# Tuning a minibinder against KdgF

The starting design was a helical minibinder of 70 residues, resting against a patch of strands and loops on KdgF, a pectin degradation protein from Mycobacteriales. The structures here were modeled, not measured, so every effect on binding is a prediction too.

Target sequence: MQANIFDVKEMIGFKPVQGMDGRAVFGAHMQLTYVTFEPGTVVPIHSHPQEQIGLLLRGDATLLLDTGEVQLTELSSYVVPGDVRHGLVVGWEGAVFVEAFHPVRQDYVDAARGKDVVPFQ

Starting binder: VSPKVATLTDPLVPRALVRYYARVRRRLGASDDEIAELMRRQYGLTAADMESPEFQAFLADVLRRIAALQ

Structure prediction before any mutation:
Amino acid sequence: MQANIFDVKEMIGFKPVQGMDGRAVFGAHMQLTYVTFEPGTVVPIHSHPQEQIGLLLRGDATLLLDTGEVQLTELSSYVVPGDVRHGLVVGWEGAVFVEAFHPVRQDYVDAARGKDVVPFQ
Amino acid sequence: VSPKVATLTDPLVPRALVRYYARVRRRLGASDDEIAELMRRQYGLTAADMESPEFQAFLADVLRRIAALQ
């Protein structure tokens, strides 16, 4: 077996909401997504069965949880357990995240193939 | 209510959005109308969305909260 190598700069992004560009690398069990957000972008409050780990690489954003809101700054990281509701409001400087999921998000697989999807329920 | 308007009006969203648009007002001198137009473009809102009672109530609340920060 050999490794599959990807360069996210060369990928075509998919845009689940206006102001969001996602570029995903899919393994058999895990997914890593490089996400760029324009300032002021809102990711709807939603949930999914996959556990999500995020790392804010640049900019600022507010993570929205049923228990309140959390300010994220550069190198803030978080774990959202499966089925926990969450959303995001992106700050003045925009944001760049790396987001990991386990298992793979089939809606992101479908989005990367250009299918109509409902990514935020 | 369209999904885009529902997203903005979720009770968890307005506080963070007020802070964002307050900064737009402060840094760029944006008028109320300019903030509304920015929302239209940023969230891809249709004319029907903009005219909806739900969005209008949301917009009025955001603008009121921004004024309270001045």

The binder's second helix supplied most of the interface. Its Leu12, Val13, Ala16 and Leu17 covered target Val42, Ile45, Thr62 and Val89, while Arg15 and Arg19 formed salt bridges with target Glu69. Farther along, Tyr20 lay across target Pro39, Gly40, Gly91 and Trp92, and binder Arg23, Val24, Arg27 and Leu28 gathered around that same tryptophan.

On one flank, binder Thr7 touched target Val42 and Pro44, and binder Asp10 paired with target Arg85. On the other, Arg41, Gln42 and Tyr43 of the third helix made hydrogen bonds with target Gln18, Pro39 and Gly40.

## 1. R23E+Q42R

R23E+Q42R was predicted to improve binding. Binder Glu23 leaned on target Trp92, as the arginine had. Binder Arg42 kept the hydrogen bond to the backbone of target Pro39 and traded a backbone hydrogen bond with Gln18 for packing against Gly40. The longer side chain may have fitted this edge better, though either mutation could have been responsible. This variant became the baseline.

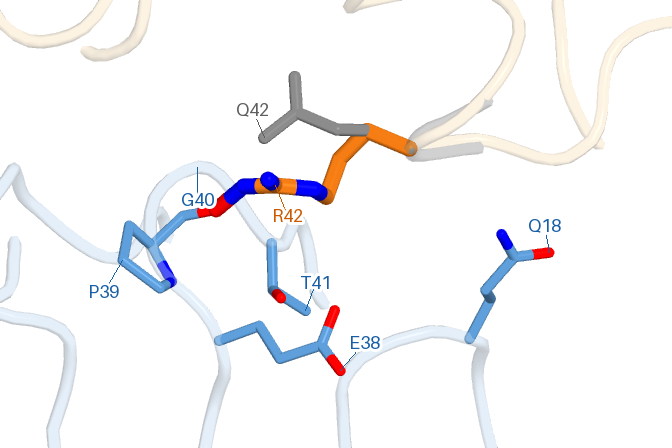
Q42R near target Gln18, Glu38, Pro39 and Gly40, with the old side chain gray, the new one orange and target residues blue. The close-ups each come from a single predicted structure, whose polar contacts are dashed; a bond that most other predictions lack is treated as absent in the text.

## 2. T7A+A16R

Computed binding went down sharply with T7A+A16R. Binder Thr7 had touched target Pro44, and Ala16 had nestled against target Thr62 and Val89, but the variant could not be placed reliably. A long, charged arginine probably fitted poorly where a methyl group had sat, although trimming Thr7 may also have mattered.

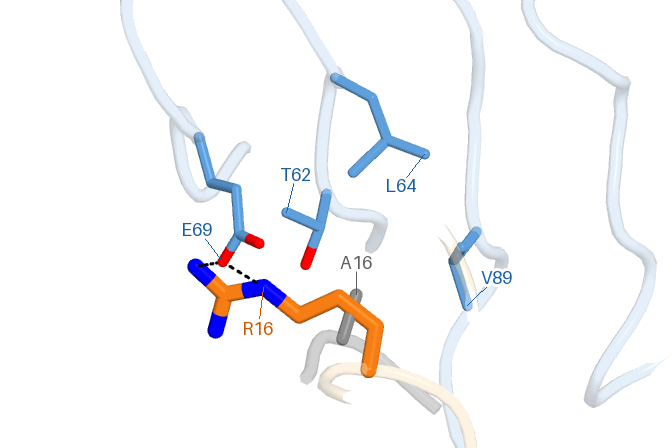
A16R beside target Thr62, Leu64, Glu69 and Val89.

## 3. D10Y+L28F

D10Y+L28F was predicted to be strongly deleterious. Binder Tyr10 still met target Ile45, but offered target Arg85 packing and a hydrogen bond in place of a salt bridge. Phe28 stayed on target Trp92. Elsewhere, binder Pro14 gained contacts, Leu12 and Val13 left target Leu64 and Val42, and Arg15 lost its salt bridge to target Glu69. The larger rings may have shifted the second helix.

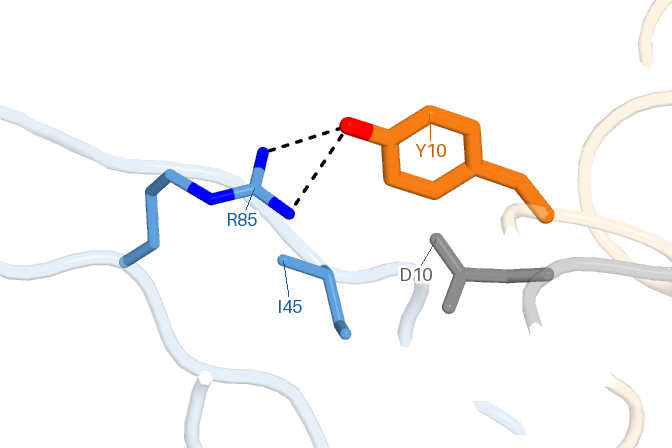
D10Y with target Ile45 and Arg85.

## 4. V13E

Predicted affinity decreased steeply with V13E alone. Binder Val13 had rested against target Val42, and with glutamate there, no dependable binding arrangement emerged. Burying a carboxylate against nonpolar side chains strips away its water without supplying a partner, which is the likely explanation.

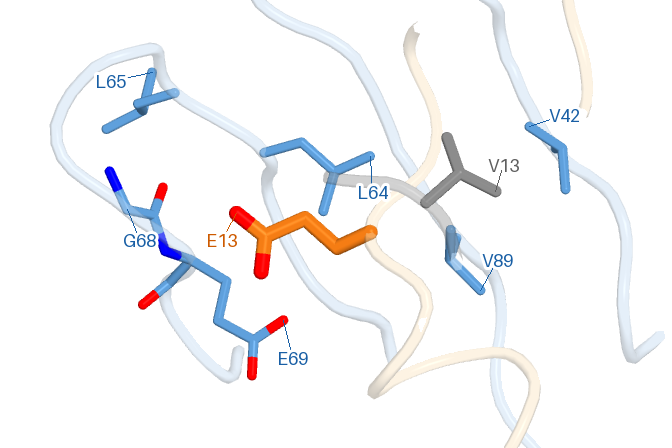
V13E laid onto the earlier design's pose, near target Val42, Leu64 and Val89.

## 5. A16M+Y43E

Together, A16M+Y43E were predicted to impair binding severely, and the binder's position became uncertain. Methionine added bulk where Ala16 had faced target Thr62 and Val89. Glutamate replaced a tyrosine that had touched target Val42 and hydrogen-bonded to the Gly40 backbone. Crowding, the missing ring or both could account for the result.

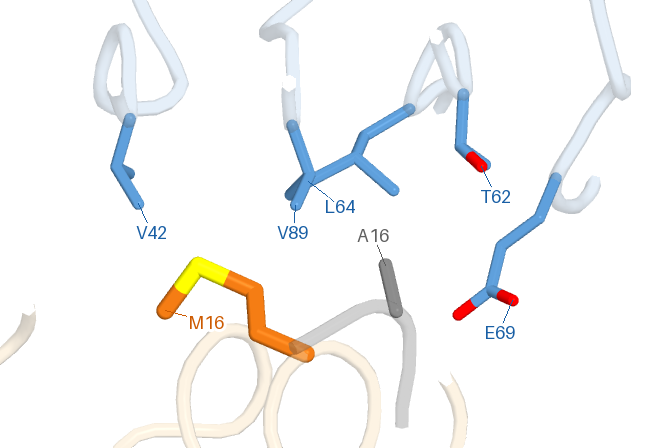
A16M among target Val42, Thr62, Leu64 and Val89.

## 6. Y20S+R42E

With Y20S+R42E, computed binding fell a long way, leaving no trustworthy model of the complex. Serine is probably too small to replace Tyr20 across target Pro39, Gly40, Gly91 and Trp92. Binder Arg42 had met target Pro39 and Gly40, and reversing its charge may have added repulsion from nearby target Glu38.

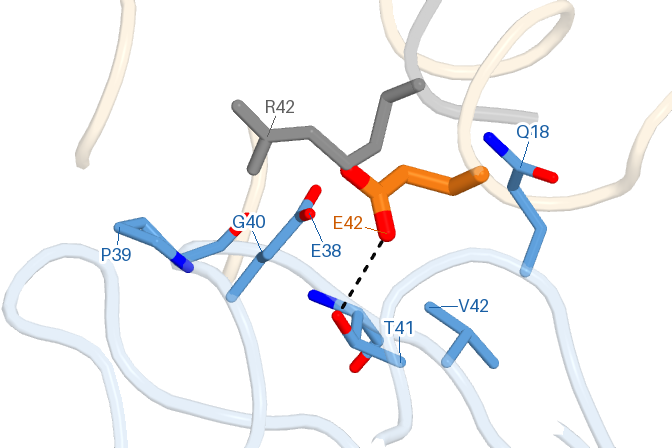
R42E near target Gln18, Glu38, Pro39 and Gly40.

## 7. A16L+Y20M

A16L+Y20M brought a large decrease in predicted affinity, with no clear placement on the target. Leucine put a branched side chain where alanine had met target Thr62 and Val89. Methionine removed the flat ring that had covered target Gly40 and Gly91. Glycines leave their backbone exposed, a surface that a ring may cover better than a flexible chain, but the two effects were not separated.

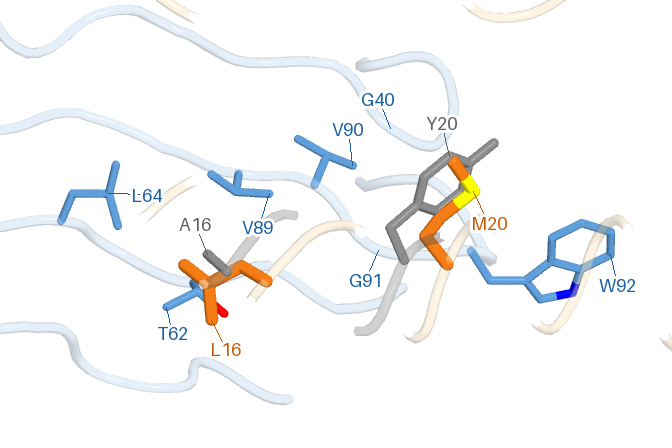
Y20M and A16L with target Gly40, Thr62, Val89, Gly91 and Trp92.

## 8. G44S

G44S was predicted to be neutral. Gly44, in a binder loop, had only grazed target Gln18, whereas serine formed a hydrogen bond with it. An exposed hydrogen bond often just replaces one with water, which may be why it brought no clear benefit. The mutation was not kept.

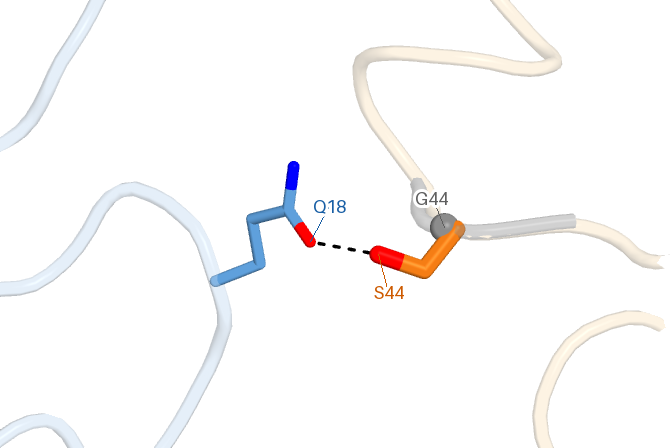
G44S next to target Gln18.

## 9. Y20I+E23W

Y20I+E23W was predicted to be highly deleterious, and the bound arrangement was left in doubt. Both original residues had touched target Trp92, with Tyr20 also spanning target Pro39, Gly40 and Gly91. Isoleucine probably could not reproduce that broad contact, and a tryptophan at binder position 23 may have crowded the site.

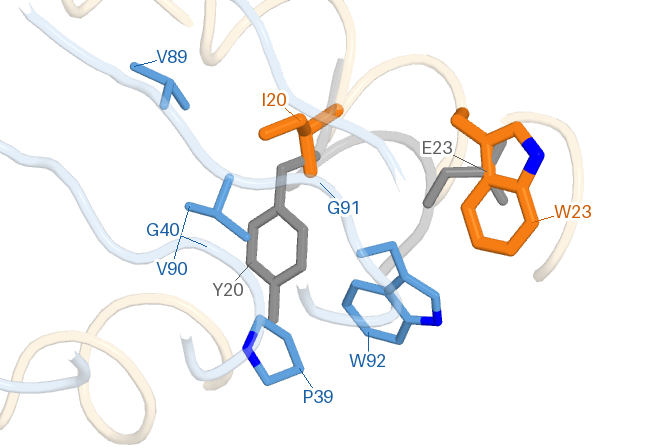
Y20I and E23W around target Pro39, Gly40, Gly91 and Trp92.

## 10. R27L+G44L

Computed binding went down with R27L+G44L. Binder Leu27 still touched target Trp92, and Leu44 now pressed against target Gln18. However, binder Arg41 lost its backbone hydrogen bond to Gln18, and Leu12 came away from target Leu64. Nonpolar contact with a polar glutamine may have been a poor exchange, or leucine may have covered the tryptophan less well than arginine.

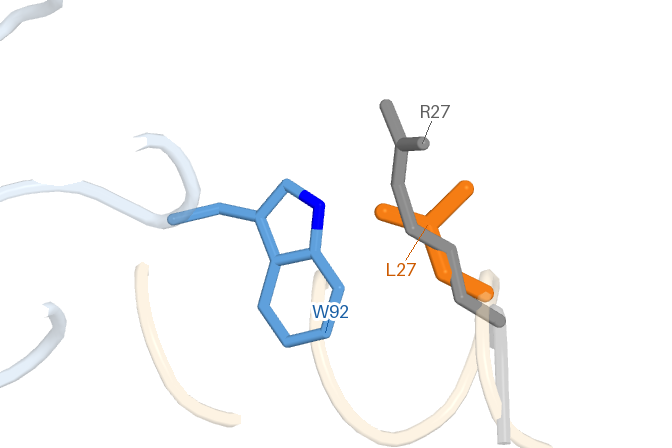
R27L beside target Trp92.

## 11. E23V+L28F

Predicted affinity dropped heavily for E23V+L28F. Binder Glu23 and Leu28 had both bordered target Trp92, and the variant found no convincing fit. Valine is less favorable in a helix, and phenylalanine may have been too bulky. Both variants carrying L28F had now fared badly, which cast suspicion on it without isolating it.

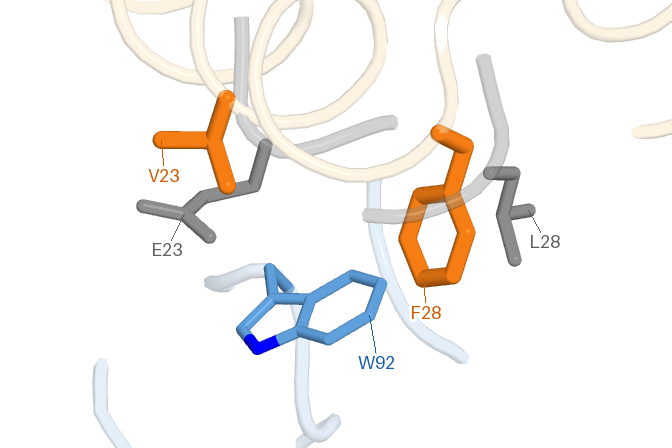
E23V and L28F with target Trp92.

## 12. D10L+Y43T

D10L+Y43T was predicted to impair binding. Binder Leu10 gave up both the contact with target Ile45 and the salt bridge with Arg85. Thr43, apparently too short to reach target Gly40 and Val42, merely brushed Gln18. Contacts along the second helix rearranged as they had with D10Y+L28F, hinting that the acidic residue at position 10 helped seat this baseline.

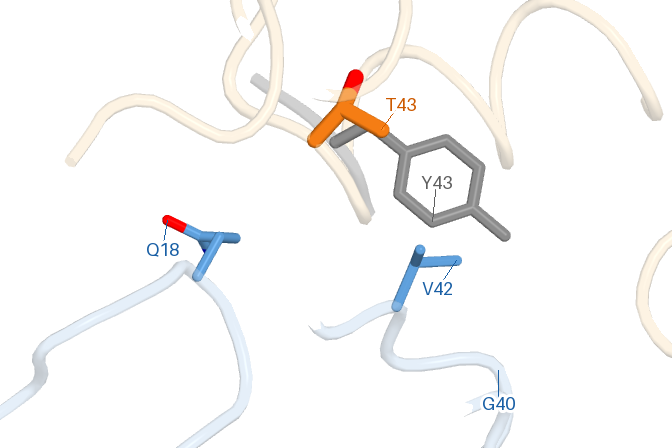
Y43T near target Gln18, Gly40 and Val42.

## 13. T7I+Y20F

T7I+Y20F left computed binding about the same. Binder Phe20 met the same target residues as tyrosine, Ile7 reached target Val42 as well as Pro44, and Leu12 lost touch with target Leu64. Unless the mutations offset each other, the ring at position 20 mattered more than its hydroxyl. The baseline stayed unchanged.

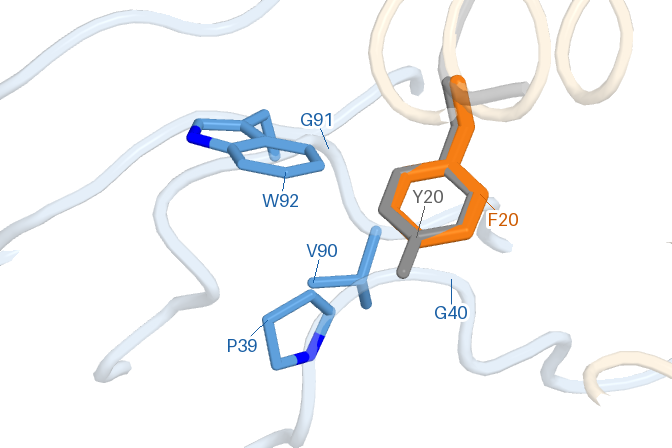
Y20F against target Pro39, Gly40, Gly91 and Trp92.

## 14. A16R+Y43L

A large loss of predicted affinity followed A16R+Y43L, and the complex could not be modeled with any certainty. Arginine again replaced the small residue facing target Thr62 and Val89, while leucine lacked the hydroxyl that Tyr43 could offer the target's Gly40 backbone. Every enlargement of Ala16 had ended this way, suggesting a tight space, though each came with another mutation.

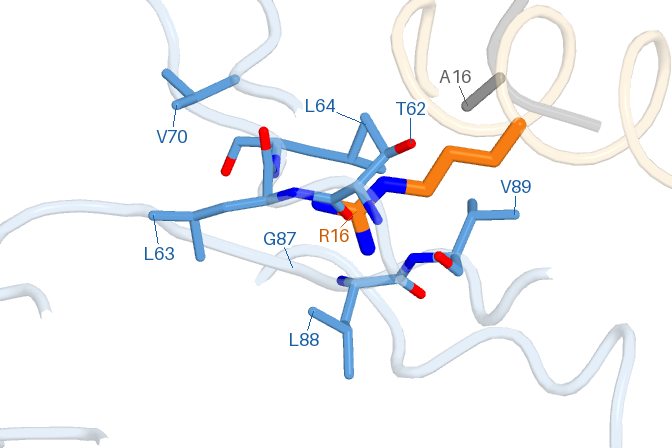
A16R laid onto the earlier design's pose, among target Thr62, Leu64 and Val89.

## 15. T9I+D10E

Predicted affinity increased with T9I+D10E. Binder position 9 made no lasting target contact before or after, and Glu10 kept aspartate's contact with target Ile45 and salt bridge with Arg85. The contacts therefore did not explain the gain, although glutamate's longer reach or a local effect of isoleucine might. Both mutations joined the baseline.

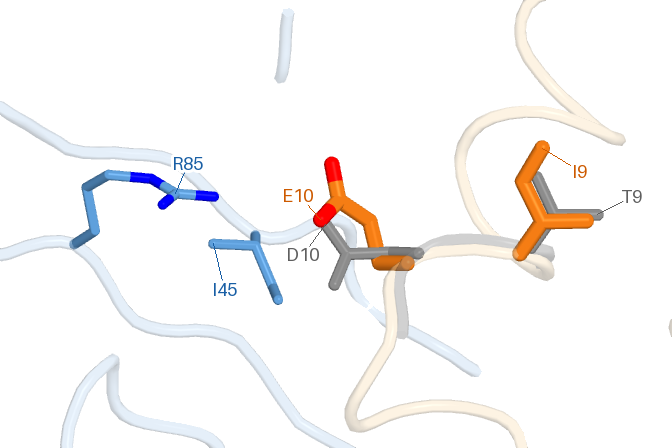
D10E and T9I with target Ile45 and Arg85.

## 16. R27M+L28W

R27M+L28W was predicted to weaken binding greatly. Both new side chains still lay against target Trp92, but binder Tyr20 lost contact with target Gly91, and the distant salt bridge from Glu10 to target Arg85 disappeared. Extra bulk at position 28 may have tilted the binder, consistent with the L28F variants, though losing Arg27 could also have contributed.

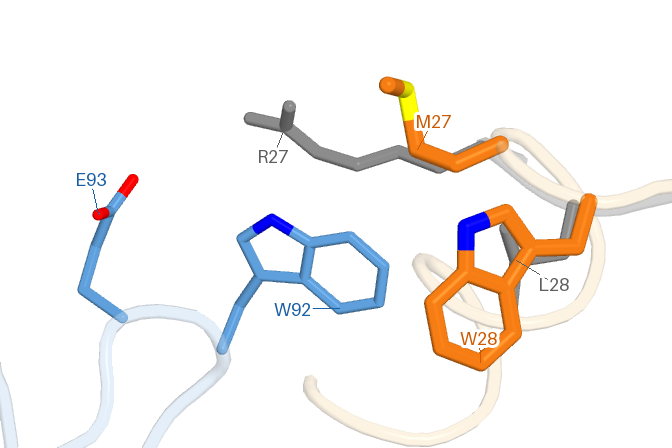
R27M and L28W beside target Trp92 and Glu93.

## 17. P14A

Computed binding went up with P14A. Neither residue at binder position 14 touched the target consistently, yet neighboring Leu12 gained contact with target Ile45, and Val13 with Ile45 and Leu64. Meanwhile, binder Glu10 lost its salt bridge to target Arg85, and Arg19 its hydrogen bond to target Gln71. Replacing the rigid proline plausibly let the helix settle onto the nonpolar patch, outweighing those losses. The mutation was carried forward.

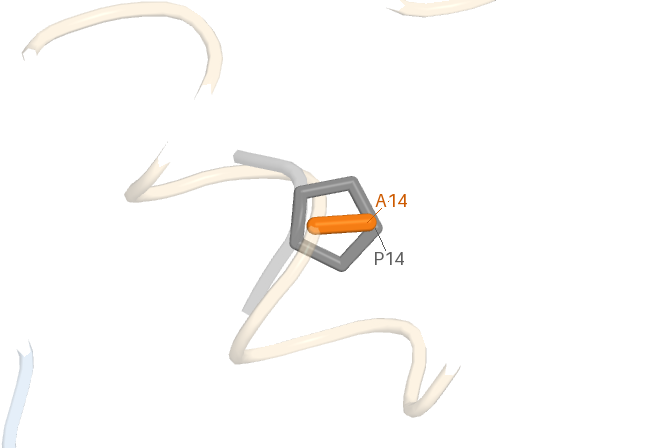
P14A, with no target residue close enough to be drawn.

## 18. R27D

On its own, R27D was predicted to be severely deleterious. Binder Arg27 had lain against target Trp92, but aspartate hardly reached it, and binder Glu23 lost its contact there too. Arginine can offer an aromatic ring both a long hydrocarbon stem and a positive charge, so a short, negative replacement was probably a poor match, especially near target Glu93.

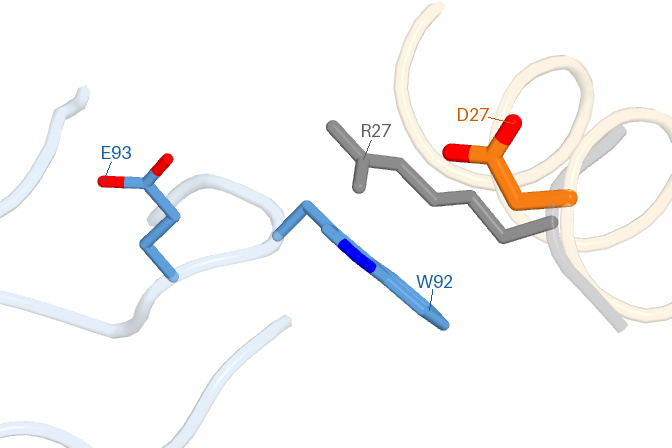
R27D near target Trp92 and Glu93.

## The resulting design

The best design combined T9I+D10E+P14A+R23E+Q42R. It was predicted to bind far better than the start, with a confidently modeled interface. In that model, binder Arg42 also formed a salt bridge with target Glu38 and a backbone hydrogen bond with target Gln18.

Final binder: VSPKVATLIEPLVARALVRYYAEVRRRLGASDDEIAELMRRRYGLTAADMESPEFQAFLADVLRRIAALQ

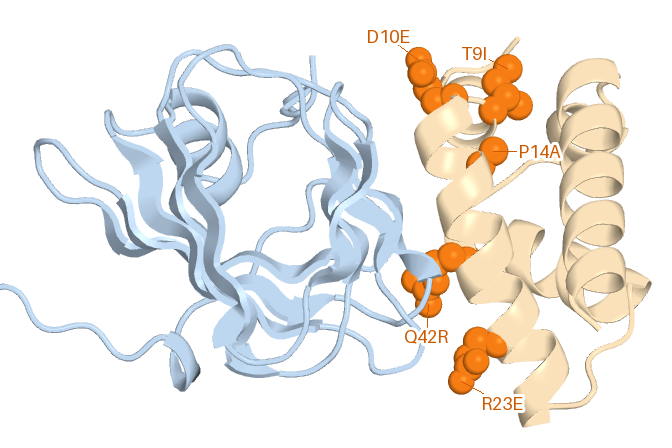
The final complex, with the target pale blue, the binder pale orange and side chains that differ from the start as orange spheres.

## What KdgF wants from a binder

The predictions favored a helix with nonpolar residues at binder positions 12, 13 and 17, covering target Val42, Ile45, Leu64 and Val89. Alanine was preferred to proline at 14. Paired mutations pointed to a small residue at 16 and an aromatic ring, tyrosine or phenylalanine, at 20. Around target Trp92, the favored arrangement kept binder Arg27 and Leu28 alongside Glu23 and Val24.

At the edges, the models favored binder Arg42 near target Glu38, and Tyr43 reaching the target's Gly40 backbone. Variants with an acidic residue at position 10 fared best, although its salt bridge was absent from the final model.

The clearest changes to avoid, each predicted to be harmful alone, were glutamate at 13 and aspartate at 27. With less certainty, the predictions also argued against extra bulk at 16 or 28 and against removing the rings at 20 and 43.